User: How does a nanobody grip a surface where exposed hydrophobic side chains lie among charged ones? The site spans helices and strands of the bacterial mRNA interferase RelE.

Target: MTSSRKPAEPTEYALEFNAQALKEWGKLGSTIQLQFARKLKERLENPRVEADKLRDMPNCYKIKLRSIGYRLVYEVIDSRLVVTVIAVGKRERSKVYGRAANRL

Starting nanobody: EVQLVESGGGVVQPGGSLRLSCAASGSISIFFLWYWYRQAAGIERELIATIMDSGRTSYVDSVKGRFTISRDNSENTMYLQMNSLRAEDTGLYYCAAFLFDPDTFGLYWGQGTLVTVSS

Reply: It has to cover the nonpolar patches while leaving each charge either water or a partner. Every structure and effect described here comes from computation, not measurement. Numbering is sequential along each chain and follows no antibody scheme. Each candidate is built on, and compared with, the best design so far, called the incumbent.

User: What's the binding outcome of M52F, in CDR2?

Reply: A large predicted reduction. Met52 rests against target Leu15, but the phenylalanine variant cannot be placed reliably on RelE, so no new contacts explain the loss.

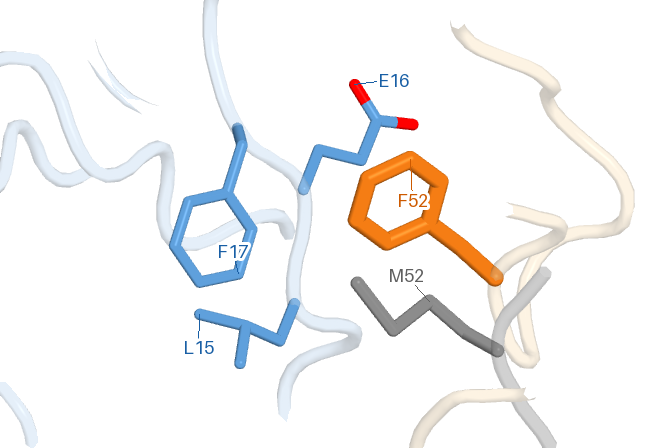
M52F near target Leu15, Glu16 and Phe17, with the old side chain gray, the new one orange and target residues blue. Each close-up shows one of several predicted models, with close polar atoms joined by dashes; the text follows the consensus of the predictions, so the two can differ.

User: Claim: the M52I candidate and the incumbent bind about equally. True or false?

Reply: False; it is predicted to bind worse. Ile52 trades target Leu15 for Glu16, Phe17 and Leu22, the pose shifts, and binder Phe32 loses target Leu44. Branching near the backbone may fit poorly here.

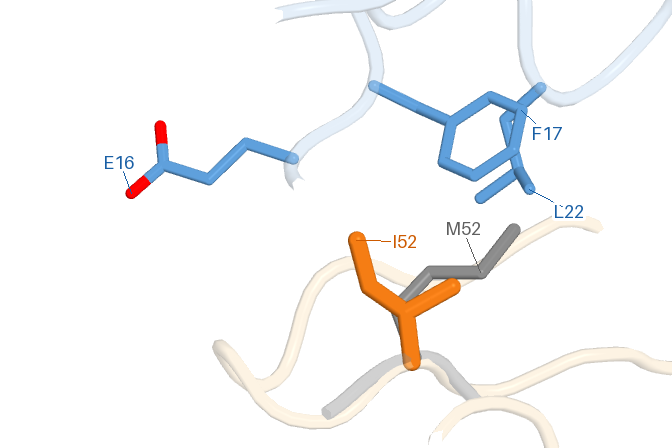
M52I near target Glu16, Phe17 and Leu22, with the old binder laid onto the new pose.

User: Is binding better after M52W with G106F in CDR3, or not?

Reply: No, the prediction is worse. Trp52 keeps target Leu15 and adds Phe17, while Phe106 loses glycine's faint contact with target Leu34. Binder Phe32 also leaves target Leu15 and Leu44. Crowding is plausible, but neither mutation can be blamed alone. The start remains the incumbent.

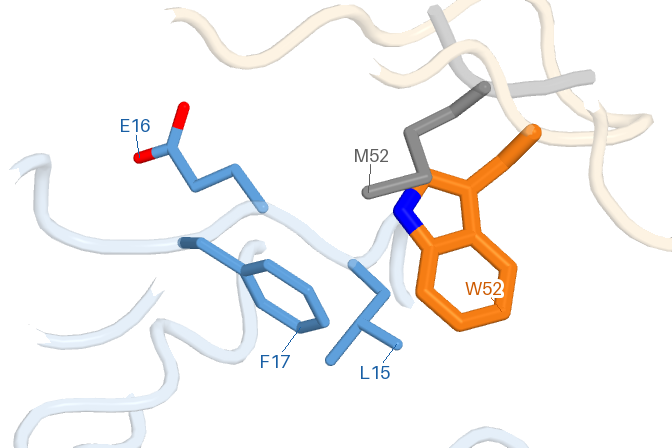
M52W beside target Leu15, Glu16 and Phe17.

User: What does F100L, in CDR3, do to binding?

Reply: It gives a large predicted improvement and is carried forward. Both side chains lie against Ala37 and Lys41 on a target helix, so the contacts alone don't explain the gain. Leucine may fit there more easily than a rigid ring.

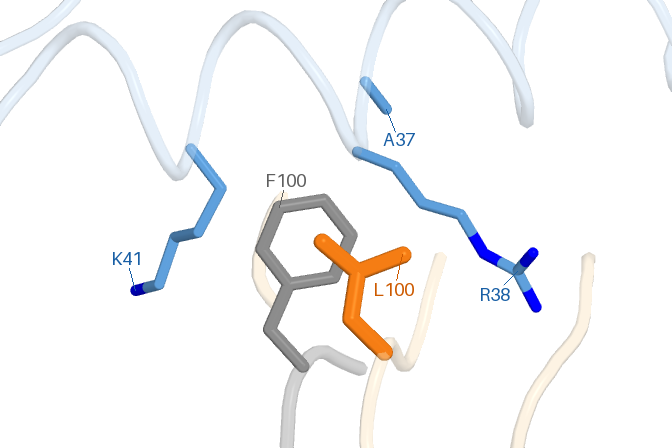
F100L beside target Ala37, Arg38 and Lys41.

User: True or false: F105E, also in CDR3, leaves binding about equal.

Reply: False; predicted binding improves, and this becomes the incumbent. Phe105 lies against target Leu34 and Arg38. Glutamate keeps the leucine contact and forms a salt bridge with the arginine, which probably accounts for the gain.

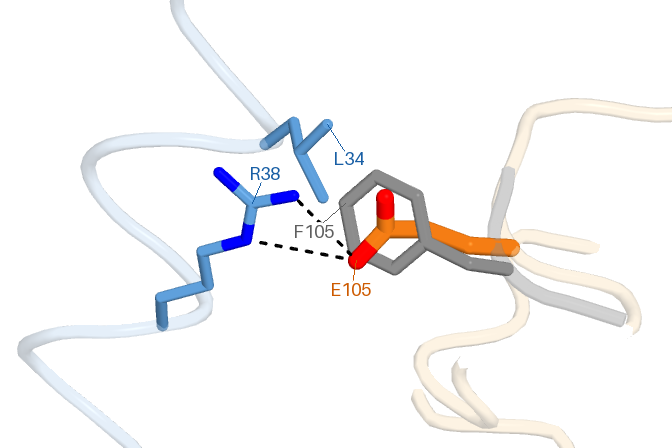
F105E with target Leu34 and Arg38.

User: Is binding better after R56S and S58R together in CDR2?

Reply: No, it is predicted to be far worse. Arg56 contacts target Ala14 and Val82 and pairs with Glu16, which Ser56 only grazes. Arg58 takes over that salt bridge and keeps serine's hydrogen bond to the target Phe17 backbone, but also inherits the like charge of nearby target Arg80. Either lost packing or added bulk could be responsible.

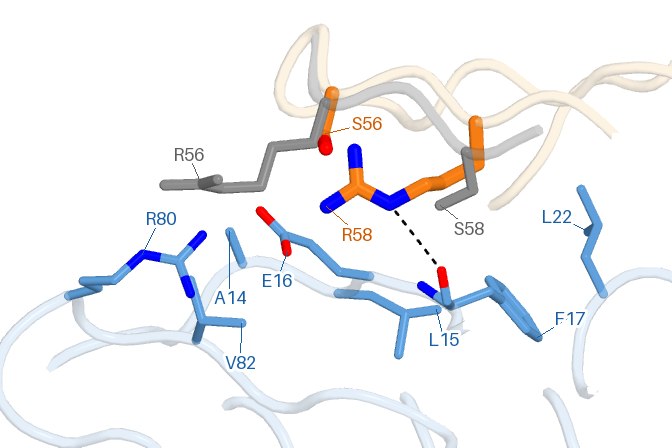
R56S and S58R among target Ala14, Glu16, Phe17, Arg80 and Val82.

User: What's the outcome of M52A with F98L in CDR3?

Reply: A predicted improvement, so both are kept. Met52 by now contacts target Leu15 and Phe17, whereas alanine just brushes Leu15. Leu98 keeps target Leu34 but drops Gln33. Binder Ser54 gains target Ala14, and binder Leu100 gains target Arg38. Smaller side chains may let their neighbors settle closer, though neither mutation earns the credit alone.

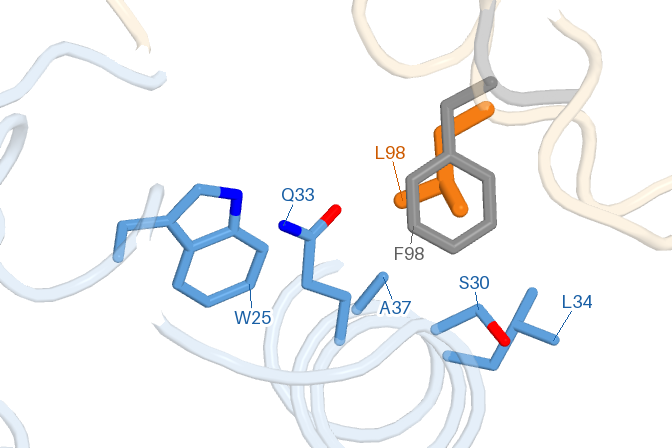
F98L near target Gln33, Leu34 and Ala37.

User: Claim: the R56F candidate binds about as well as this new incumbent. True or false?

Reply: True, as modelled. Phenylalanine still covers target Ala14 and Val82. The salt bridge to target Glu16 goes, but so does the like charge beside target Arg80, and these effects may cancel. Arg56 stays.

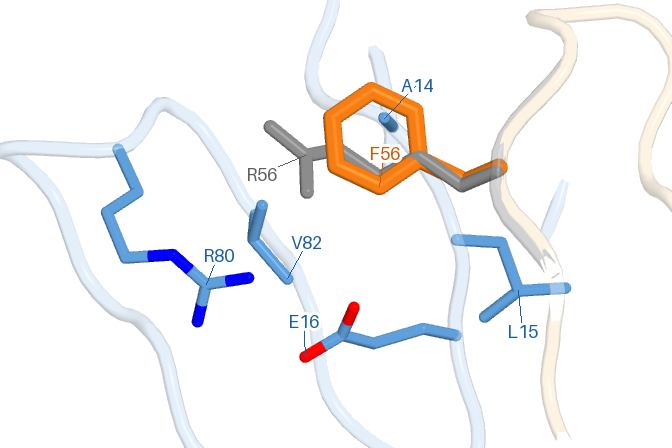
R56F with target Ala14, Glu16, Arg80 and Val82.

User: Does S58Y make binding better, or not?

Reply: No, far worse in the prediction. Serine's hydrogen bond to the target Phe17 backbone gives way to one with the Leu15 backbone, and the ring lies against Glu16 and Phe17. Binder Leu47, Thr50 and Ser54 each lose a contact, suggesting that tyrosine wedges the surfaces apart.

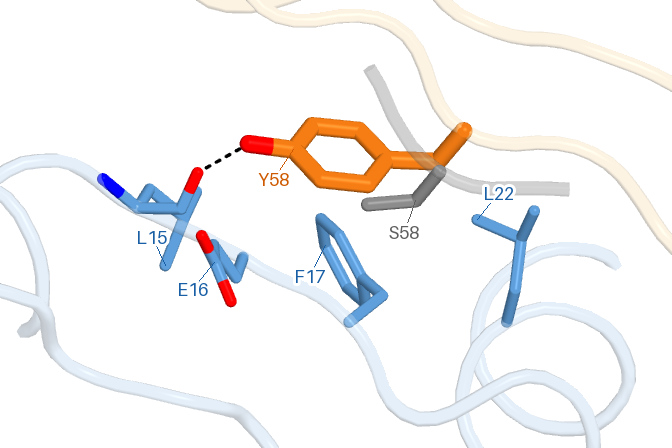
S58Y beside target Leu15, Glu16, Phe17 and Leu22.

User: How does R56V affect binding?

Reply: No meaningful shift is predicted. Valine touches target Ala14 and Glu16, giving up Val82 and the salt bridge, which again looks dispensable. The incumbent stands.

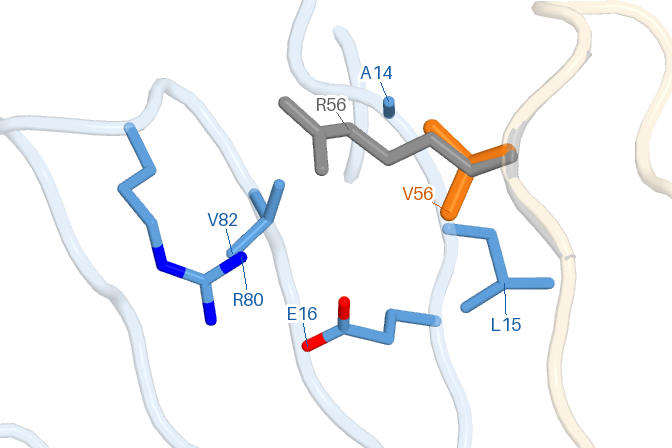
R56V near target Ala14, Glu16 and Val82.

User: True or false: F32Q in CDR1, together with S58V, matches the incumbent.

Reply: False; computed binding is far worse. Phe32 spans target Leu15, Ala37, Lys41 and Leu44, while glutamine finds no lasting partner. Val58 still touches target Phe17 but has no hydroxyl to bond with its backbone. Either loss could matter.

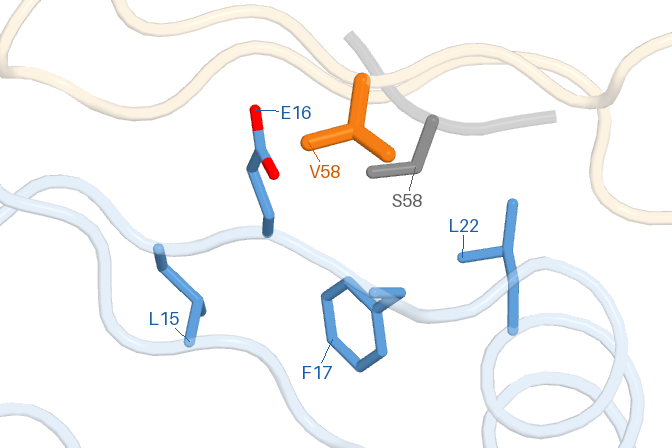
S58V near target Leu15, Glu16, Phe17 and Leu22.

User: Is binding better after L107I, in CDR3?

Reply: Not better; it is predicted to be unchanged. Isoleucine keeps target Ser30 and adds Gln33 and Leu34, while binder Glu105 loses its contact with that leucine. Packing seems merely redistributed, and Leu107 stays.

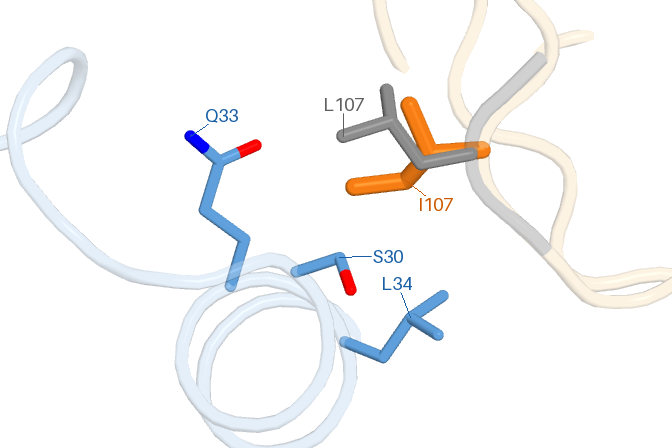
L107I with target Ser30, Gln33 and Leu34.

User: What's the binding outcome of F32W?

Reply: No real change is expected. Tryptophan retains target Leu15, Ala37 and Lys41 and exchanges Leu44 for Leu40. This largely nonpolar patch apparently accepts either ring, and Phe32 remains.

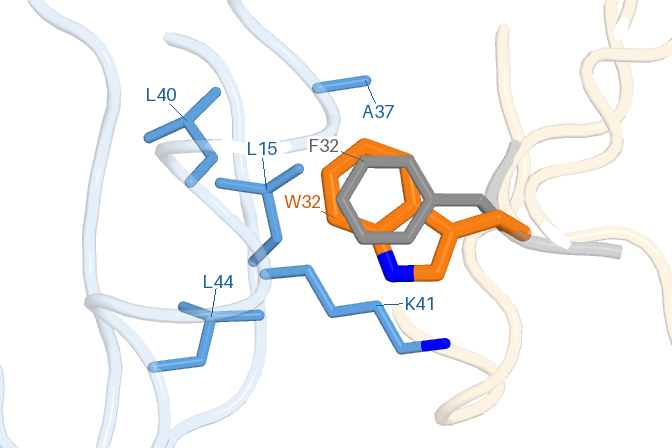
F32W among target Leu15, Ala37, Leu40, Lys41 and Leu44.

User: Claim: I30K with W34M, both in CDR1, leaves binding about equal. True or false?

Reply: True, by prediction. Neither position holds a stable contact with RelE before or after, which probably explains the indifference. Neither mutation is kept.

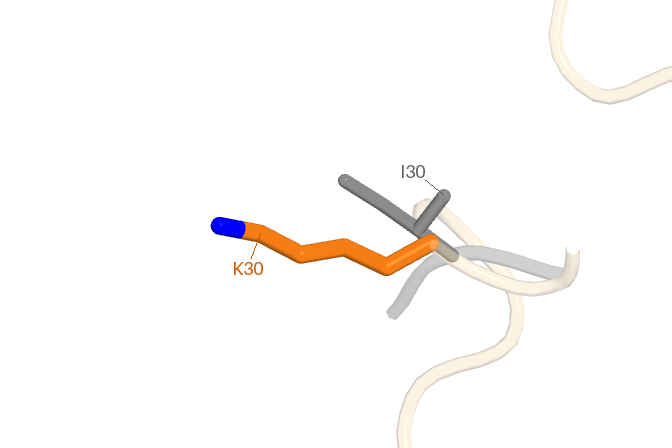
I30K, with no target residue close enough to draw.

User: Is binding better with R56L?

Reply: No, modelled binding is about the same. Leucine contacts target Ala14, Glu16 and Val82, so nonpolar packing seems an adequate substitute for arginine's salt bridge. The incumbent holds.

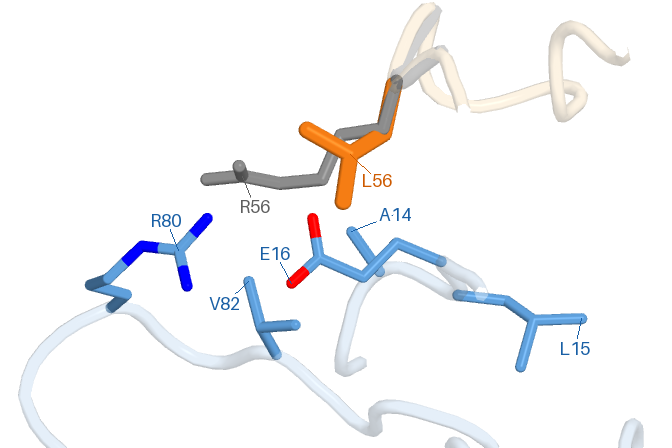
R56L beside target Ala14, Glu16 and Val82.

User: What does Y35M, in CDR1, do to binding?

Reply: Nothing meaningful in the prediction, so Tyr35 stays. Tyrosine hydrogen-bonds to target Trp25 and Gln33, which methionine only skims. New contacts may compensate: binder Tyr37 reaches target Gly26, and binder Leu98 reaches target Gln33 and Ala37.

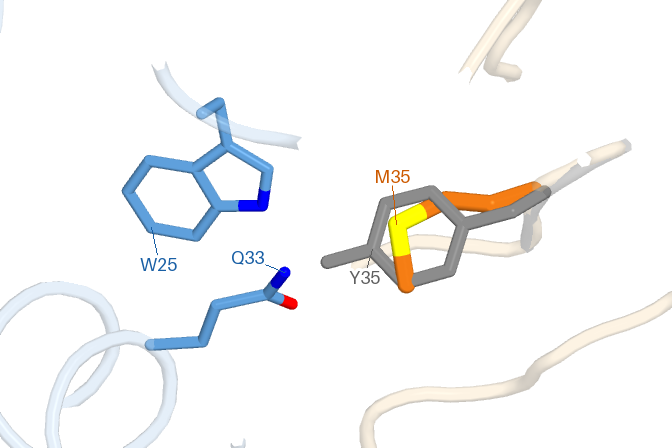
Y35M with target Trp25 and Gln33.

User: True or false: Y35M combined with S54L in CDR2 binds about like the incumbent.

Reply: True, as computed. Met35 again forfeits the hydrogen bonds. Leu54 keeps target Ala14 and adds Glu12, but binder Asp53 now sits near that same negative charge, perhaps offsetting the extra packing. Neither mutation is adopted.

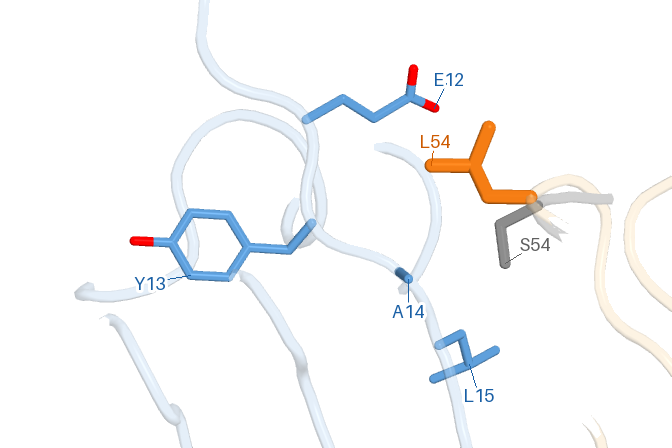
S54L near target Glu12, Tyr13, Ala14 and Leu15.

User: Which design ranks highest overall?

Reply: The one carrying M52A, F98L, F100L and F105E. It is predicted to bind far better than the start, with a confidently modelled interface.

Its sequence: EVQLVESGGGVVQPGGSLRLSCAASGSISIFFLWYWYRQAAGIERELIATIADSGRTSYVDSVKGRFTISRDNSENTMYLQMNSLRAEDTGLYYCAALLLDPDTEGLYWGQGTLVTVSS

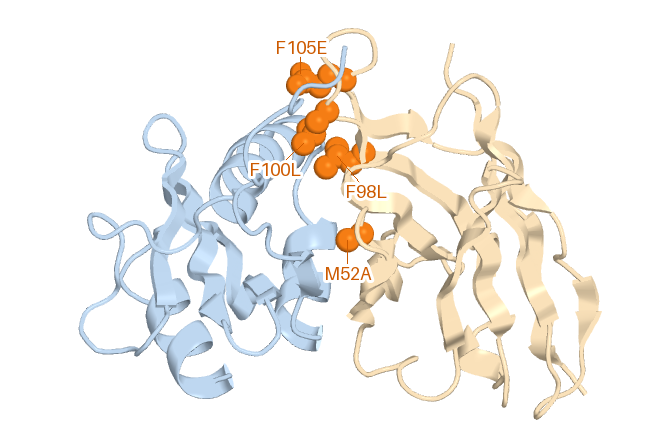
The whole final complex, with RelE pale blue, the nanobody pale orange and side chains that differ from the start as orange spheres.

User: So what does this target want from a binder?

Reply: Along the target helix bearing Leu34, Ala37, Arg38 and Lys41, the predictions favor leucine over phenylalanine at binder position 100, and glutamate at 105 to pair with the arginine. They also support an aromatic ring at binder position 32, over target Leu15, and a small hydrogen-bonding serine at 58, against the target Phe17 backbone. Binder Ala52 and Leu98 are favored as a pair. Framework residues Tyr37, Leu47, Thr50 and Val60 supply further contacts, though no candidate varies them.

Binder position 56 accepts arginine, phenylalanine, valine or leucine, while 35 tolerates methionine and 107 isoleucine. The predictions argue against aromatic residues or isoleucine at 52, and against replacing Ser58: every candidate that does so fares far worse, although only S58Y isolates that position.